# Antibody Fv variants against a bacterial DUF2924 domain-containing protein

Target, DUF2924 domain-containing protein: MPKGVRKKRKIPAVGTTFERNFKGTVYTLAVAEEDGTIKYAIGDEMFNSPTAAAQSLVKYKYEVNGWVFWGMKNY

Starting Fv, numbered sequentially along each chain: VH: QVQLVQSGAEVKKPGASVKVSCKASGFNFTDYRIHWVRQAPGQRLEWMGWIKDKRGILIYDAKFQGRVTITRDTSASTAYMELSSLRSEDTAVYYCARYIKEENALDVWGQGTLVTVSS VL: DIVMTQSPDSLAVSLGERATINCKSSQSLDYYGSGKDALAWYQQKPGQPPKLLIYWASNRASGVPDRFSGSGSGTDFTLTISSLQAEDVAVYYCKQNRKLVTFGGGTKVEIK

In silico complex, binder last:
């Protein structure tokens, strides 16, 4: 296998959830759909990616990989 | 008066599809999520999904993946739920309900639509 | 999924006496550290759709008599009917919407 080729992530099905305890609060990420496009929700807030959702919690303190943050390694 | 009025009872064969309508009146339909919930005879209420009309945002229970289609027609103030590949265990009363964010709850329910799936 | 377990499955209560219904969730219903629990109670009479009684665990919905009260937090919740009336014969459901939406199994309340 050539080095540097990343495995493409599988997109989770709508209705799948992931959880993260962050600073003592549990957050649930839910997979949603908007006009045929996969989106991600924390409560009432919508995000374009798991990373954008995680970044909203971490704010500007550091870059985060949302797939790691939410435990989405199998996707 | 705030209300949701659903389409009438349906009898279907296994493998068929059903589409239930839910017409809203007395409120601005586009401002609220519409949830779909079903109840099989003698069983608990089972959430199926919701749609919010602004951009067609929807979430549904993953157990219905590939079988459920939730849509709306804003000009008719009507939401729809279509369930395909019907089985006998899909026999249930299907409800639509309005979600109110401030209460985080379903405050107005349609009258229910009985869907019977039998051979 | 968050599992919602109600107890008892049914109860019979004399008119004017207290009915107590319990609901337990498999996970905390605390809504993102807000101090509010994503728990509602519904009443369903035969042949009718559910009717909202209690939201955010303890707030009565508009038009609900004050004999209905909700209490509890986290994973343990209670619906109390302080003085049962004939029109209160119904099945009562708790519902969480902290993580998608799940209903409890219901509690049937009857007149003794």
């Amino acid at each position: 296998m050539p080095k540097g080729v990343r495995k493409k992530r599988k997109i989770p099905a709508v209705g799948t959830t992931f959880e993260r305890n962050f600073k003592g609060t549990v957050y649930t990420l839910a997979v949603a759909e908007e006009d045929g496009t996969i989106k991600y929700a924390i409560g009432d807030e919508m995000f374009n990616s798991p990373t954008a959702a995680a970044q909203s919690l971490v704010k500007y303190k550091y870059e985060v990989n949302g797939w790691v943050f939410w435990g989405m390694k199998n996707y | 008066q705030v209300q949701l009025v659903q389409s009438g009872a349906e009898v279907k064969k296994p493998g068929a599809s059903v589409k239930v309508s839910c017409k809203a009146s007395g409120f601005n339909f586009t401002d609220y999520r519409i949830h779909w919930v079903r109840q099989a005879p003698g069983q608990r209420l089972e959430w199926m999904g919701w749609i919010k009309d602004k951009r067609g945002i929807l979430i549904y229970d993953a157990k219905f993946q590939g079988r459920v289609t939730i849509t709306r027609d804003t000009s008719a103030s009507t939401a729809y739920m279509e369930l395909s590949s019907l089985r006998s265990e899909d026999t249930a009363v299907y409800y639509c309900a309005r979600y109110i964010k401030e209460e985080n709850a379903l405050d107005v329910w349609g009258q229910g639509t009985l869907v019977t799936v039998s051979s | 999924d968050i599992v919602m377990t109600q107890s008892p499955d049914s109860l019979a209560v004399s008119l004017g006496e207290r009915a107590t219904i319990n609901c337990k969730s498999s996970q905390s219903l605390d809504y993102y550290g807000s101090g509010k629990d994503a728990l509602a109670w519904y009443q369903q009479k035969p042949g009718q759709p559910p009717k909202l009684l209690i939201y955010w665990a303890s707030n009565r919905a508009s038009g609900v008599p004050d004999r209905f009260s909700g209490s509890g937090s986290g994973t343990d919740f209670t619906l109390t009917i302080s003085s049962l009336q004939a029109e209160d014969v119904a099945v009562y459901y708790c519902k969480q919407n902290r993580k998608l939406v799940t209903f409890g199994g219901g509690t049937k309340v009857e007149i003794k």

All structures and binding effects here are predictions from computer-modelled interfaces, not measurements.

## CDR-H2 and the light-chain loops

Variant 1 changes heavy L to T at position 58 and I to L at 59 (CDR-H2), and light L to V at 100 (CDR-L3). Predicted affinity decreases sharply. In the parent sequence, heavy L58 lies against target E33 and shares a backbone hydrogen bond with it, heavy I59 rests on target A32, and light L100 on target T17. The variant has no reliable pose, so these contacts may be sensitive to side-chain shape.

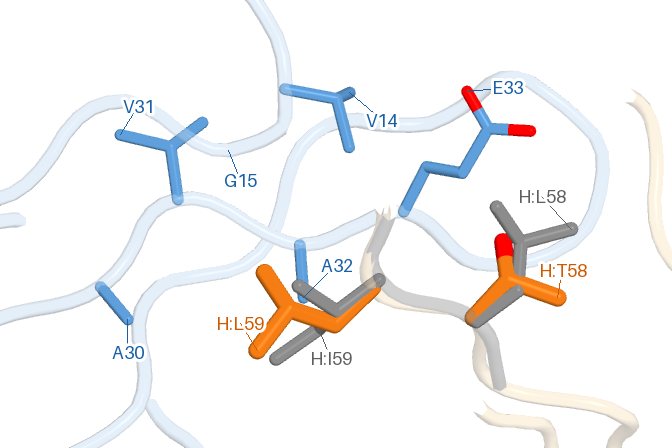
Heavy L to T at 58 and I to L at 59 near target A32 and E33, with old side chains gray, new ones orange and target residues blue. These views use one predicted model apiece and draw its polar contacts as dashes; a bond that most other predictions lack is treated as absent in the text.

Variant 2, with heavy L to P at position 58, light Y to D at 32 (CDR-L1) and light L to V at 100, is a much poorer predicted binder. Light Y32 ordinarily fits against target Y27, I42 and G43 and hydrogen-bonds to the T28 and G43 backbones. No dependable pose emerges; aspartate probably cannot replace the ring, and proline lacks a backbone NH for pairing.

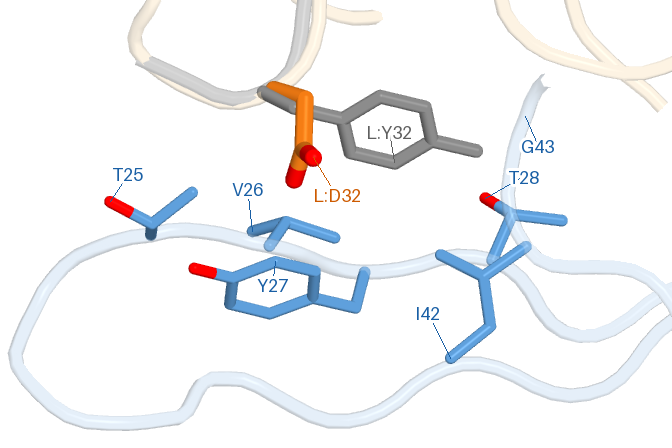
Light Y to D at 32, overlaid on the parent pose near target Y27, I42 and G43.

Heavy G to R at position 56 (CDR-H2), with light Y to D at 31 and Y to K at 32, is expected to hurt greatly in variant 3. Heavy G56 only grazes target E33 to D35, and light Y31 grazes target G43 and D44. Placement becomes uncertain, and any attraction between arginine and those acids apparently fails to offset the other changes.

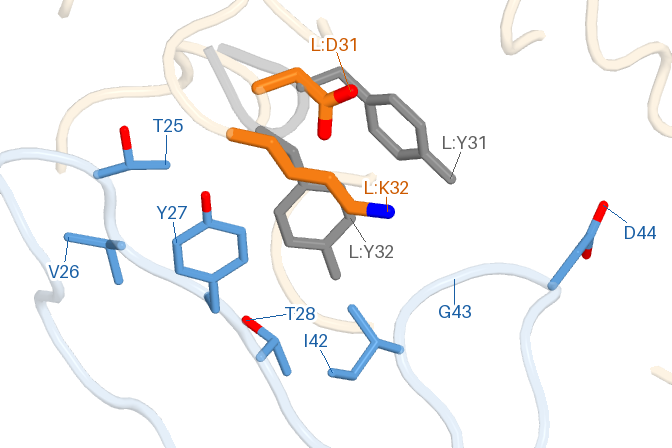
Light Y to D at 31 and Y to K at 32 near target Y27, G43 and D44.

Variant 4 makes heavy I to F at position 57, L to H at 58 and K to V at 101 (CDR-H3), and is predicted to impair binding severely. Heavy I57 had nestled against target E34 and M46, while heavy K101 formed a salt bridge with target D44. Without a trustworthy pose, crowding and lost charge are both possible causes.

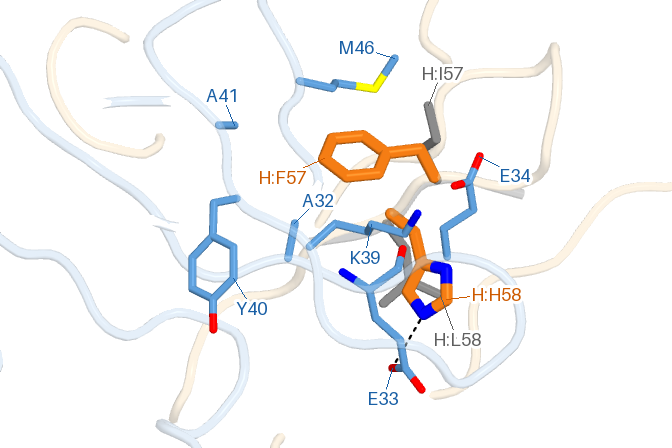
Heavy I to F at 57 and L to H at 58 near target E33, E34 and M46.

## Around target A32, E34 and T25

In variant 5, heavy I to V at position 59, heavy Y to H at 99 (CDR-H3) and light G to Q at 33 (CDR-L1) decrease predicted affinity. Valine still meets target A32, histidine loses the tyrosine's faint contact with target D44, and glutamine gains a hydrogen bond to target T25. That bond may not repay the smaller heavy-chain side chains.

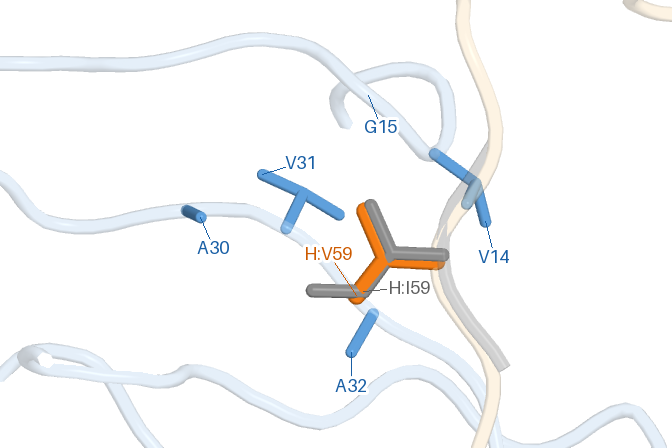
Heavy I to V at 59 near target V31 and A32.

Variant 6 combines heavy I to S at position 57 with light Y to G at 32 and A to Y at 38, and is a poorer predicted binder. Serine keeps both target neighbours and adds a hydrogen bond to E34, but glycine abandons the tyrosine's contacts, the likeliest cost. Light position 38 stays off the target. Light R98 trades its hydrogen bond to target T28 for a salt bridge with E19, and heavy K101 stops packing against target D44.

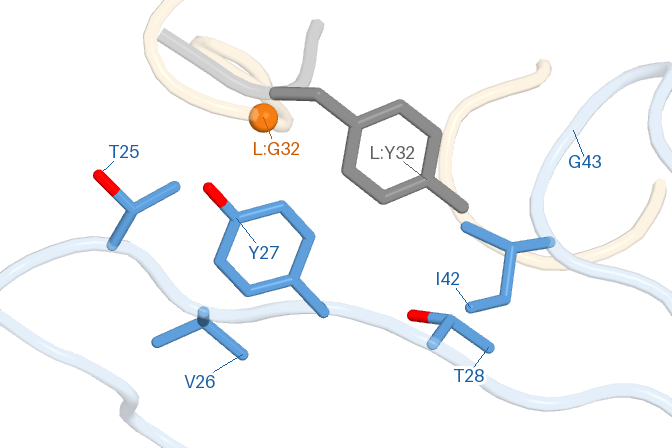
Light Y to G at 32 near target Y27, T28 and I42.

With heavy R to N at position 55 (CDR-H2), light Q to K at 27 (CDR-L1) and light R to I at 98 (CDR-L3), variant 7 leaves predicted affinity essentially unchanged. Asparagine still touches target E34 but loses the salt bridge, and isoleucine gives up hydrogen bonds to target V26 and T28. The lysine's new salt bridge with target E19 may compensate. The parent sequence stays.

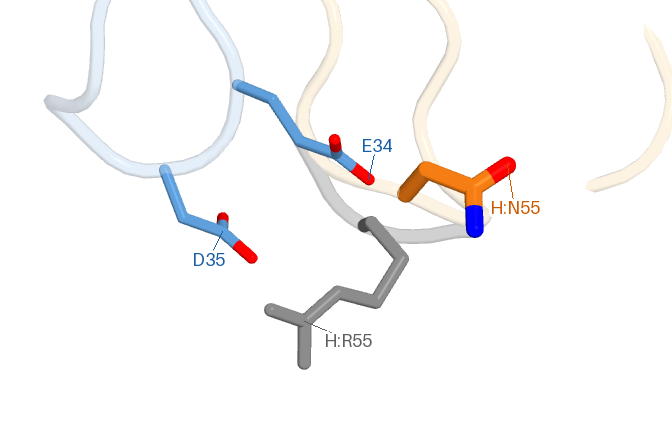
Heavy R to N at 55 near target E34 and D35.

Variant 8 introduces heavy K to E at position 52 (CDR-H2), heavy I to T at 100 (CDR-H3) and light D to Y at 37 (CDR-L1). Predicted affinity increases, and this becomes the parent sequence. None of these positions steadily touches the target, before or after. Heavy K101 even loses its salt bridge with target D44, and light Y32 its hydrogen bond to target T28, so the contacts do not explain the gain.

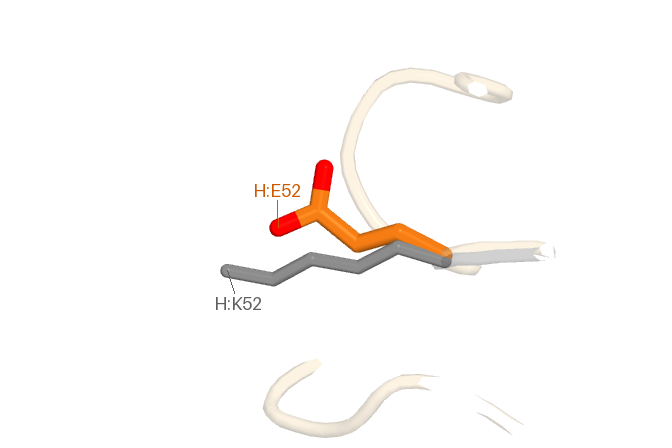
Heavy K to E at 52, with no target residue close enough to draw.

## CDR-L1 and target Y27, I42 and G43

Heavy G to N at position 56, with light Y to H at 31 and Y to V at 32, makes variant 9 a far poorer predicted binder. Asparagine gains hydrogen bonds to target D35, and light R98 a salt bridge with target E19. However, histidine makes no lasting contact, and valine reaches only target Y27, losing I42 and G43. Added polar bonds seem unable to replace the ring's coverage.

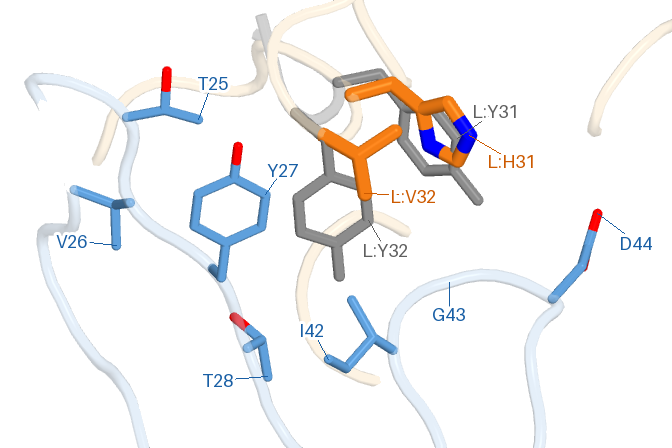
Light Y to H at 31 and Y to V at 32 near target Y27, I42 and G43.

Variant 10 has heavy I to F at position 59, light Y to L at 32 and light R to Y at 98, which together are expected to hurt badly. The complex cannot be modelled convincingly. Phenylalanine may fit poorly against target A32, while leucine lacks the flat aromatic face that covered target G43.

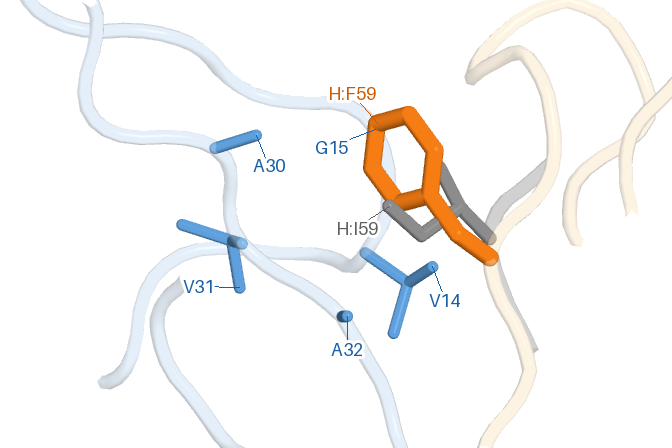
Heavy I to F at 59 near target V14 and A32.

For variant 11, heavy R to K at position 33 (CDR-H1) joins light Y to W at 31 and Y to L at 32, and predicted affinity decreases steeply. Heavy R33 had formed a salt bridge with target D44. No reliable pose shows whether lysine keeps it, but conserving the charge and adding a neighbouring ring does not rescue this combination.

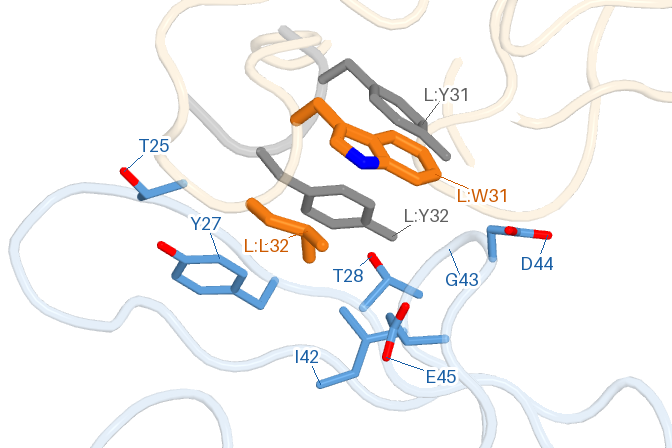
Light Y to W at 31 and Y to L at 32 near target Y27, I42 and D44.

Variant 12 pairs heavy R to Y at position 55 with light Y to K at 32 and G to S at 33, and is predicted to impair binding greatly. Its pose is unresolved. Since variant 7 tolerated losing the salt bridge to target E34, replacing light Y32 is the stronger suspect.

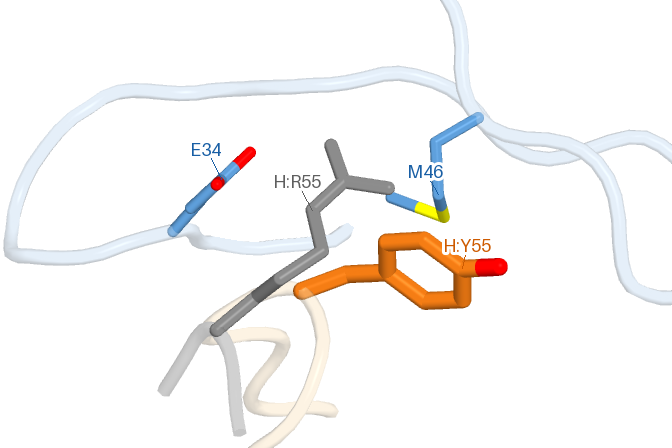
Heavy R to Y at 55, overlaid on the parent pose near target E34 and M46.

Heavy I to L at position 59, light Y to T at 32 and light K to V at 99 (CDR-L3) leave variant 13 a much poorer predicted binder. Light K99 had stretched across target T17, E19 and T28, forming a salt bridge with E19. Valine has neither that reach nor that charge, though the uncertain pose prevents apportioning the loss.

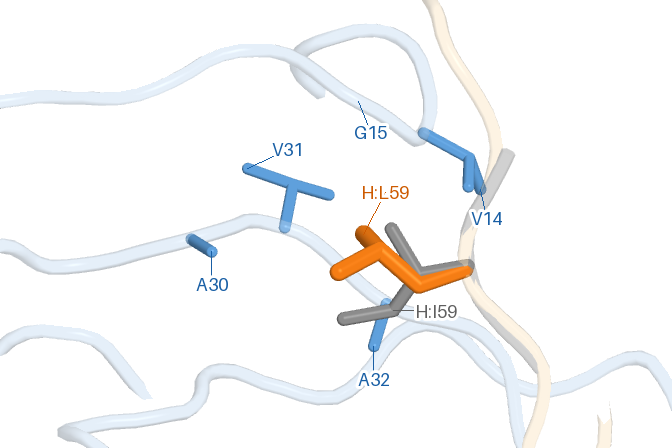
Heavy I to L at 59 near target V31 and A32.

In variant 14, heavy G to Y at position 56, with light Q to N at 27 and Y to L at 32, is expected to hurt substantially. No credible pose results. Heavy G56 and light Q27 touched the target only lightly, which again points to the missing light Y32 ring, although bulk at heavy 56 could contribute.

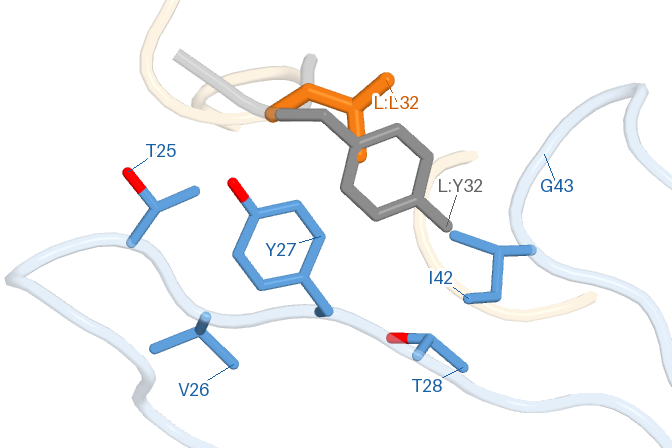
Light Y to L at 32 near target Y27, I42 and G43.

## The heavy-chain loops and the acidic patch

Variant 15 changes heavy N to T at position 28 (CDR-H1), D to F at 53 (CDR-H2) and A to G at 105 (CDR-H3). It is predicted to improve binding and becomes the parent sequence. None of the three has a stable target contact in either form, but heavy Y99 now hydrogen-bonds to target D44. A subtle loop adjustment may be responsible, with no single edit identifiable as the cause.

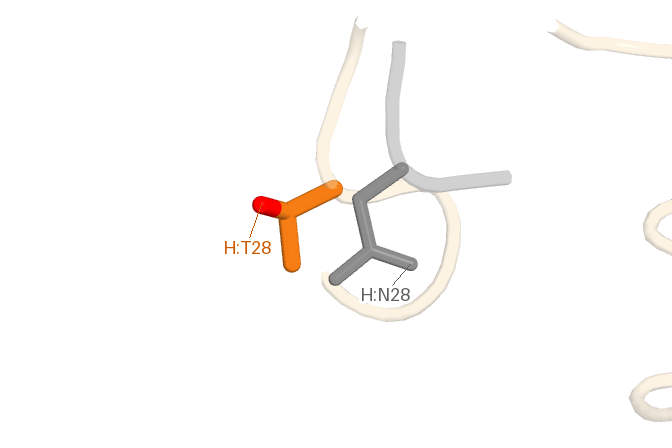
Heavy N to T at 28, with no target residue near enough to show.

With heavy R to Q at position 55, heavy I to L at 57 and light Y to R at 32, variant 16 shows a large decrease in predicted affinity. Glutamine removes a positive charge lying near target K39, but also the salt bridge to target E34. The pose is indeterminate; arginine probably suits the nonpolar surface around target I42 poorly.

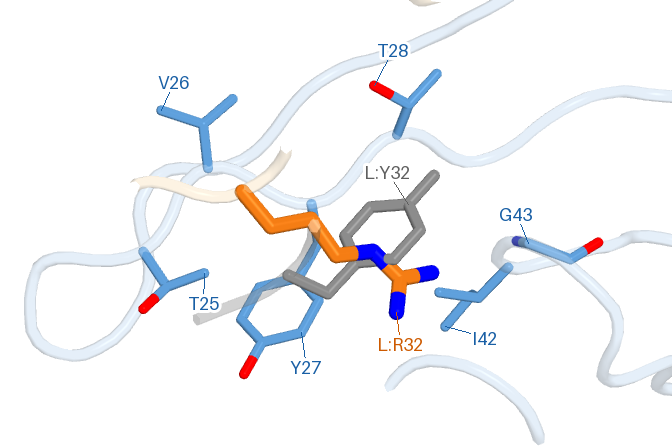
Light Y to R at 32 near target Y27, I42 and G43.

Variant 17 carries heavy G to D at position 56, heavy I to D at 57 and light Y to P at 31, and is expected to hurt severely. No dependable pose remains. Both aspartates would approach target E34, making repulsion plausible, and the hydrophobic contact between heavy I57 and target M46 would probably go.

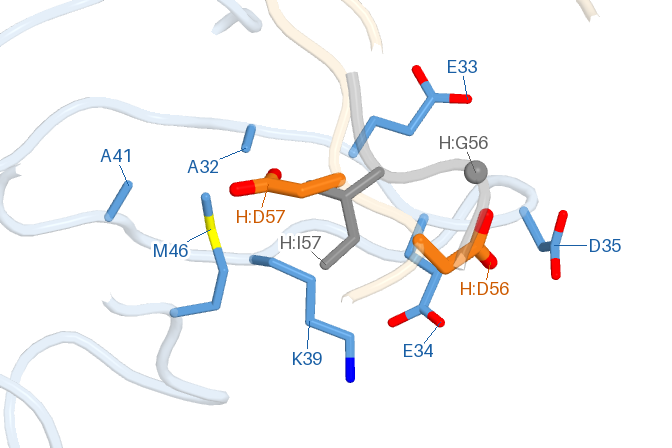
Heavy G to D at 56 and I to D at 57, overlaid on the parent pose near target E33, E34 and M46.

## The complete interface

The best design is variant 15, which includes the edits of variant 8. It is a far better predicted binder than the starting Fv, with a moderately confident modelled interface.

Final sequence: VH: QVQLVQSGAEVKKPGASVKVSCKASGFTFTDYRIHWVRQAPGQRLEWMGWIEFKRGILIYDAKFQGRVTITRDTSASTAYMELSSLRSEDTAVYYCARYTKEENGLDVWGQGTLVTVSS VL: DIVMTQSPDSLAVSLGERATINCKSSQSLDYYGSGKYALAWYQQKPGQPPKLLIYWASNRASGVPDRFSGSGSGTDFTLTISSLQAEDVAVYYCKQNRKLVTFGGGTKVEIK

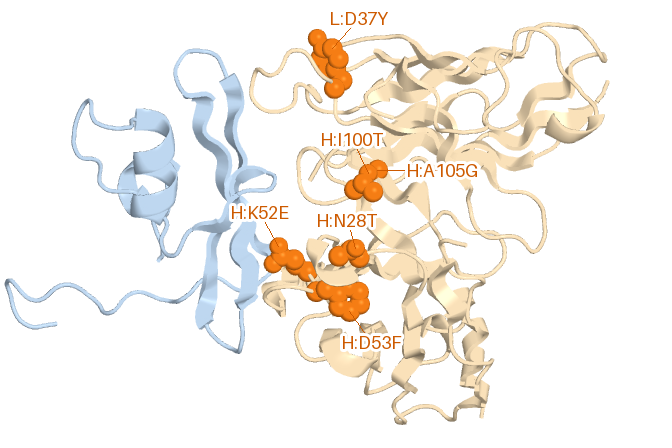
The final complex, with the target pale blue, the binder pale orange and side chains that differ from the start as orange spheres.

The predictions favor keeping tyrosine at light 32 against target Y27, I42 and G43. Every variant replacing it is a poorer predicted binder, though each carries other edits and no other aromatic is tried. They likewise favor aliphatic heavy I57, L58 and I59 along target A32 to E34 and M46, with backbone pairing between heavy L58 and target E33, and glycine at heavy 56.

Target acids are met by heavy R33 and Y99 at D44, heavy R55 at E34 and light K99 at E19, while light L100 covers target T17. Heavy R55 and light R98 appear replaceable, at least alongside light K27. The predictions argue against acids facing target E34 and against trading established packing for extra hydrogen bonds. Both predicted gains come from editing loop positions without steady target contact while leaving the contacting side chains in place.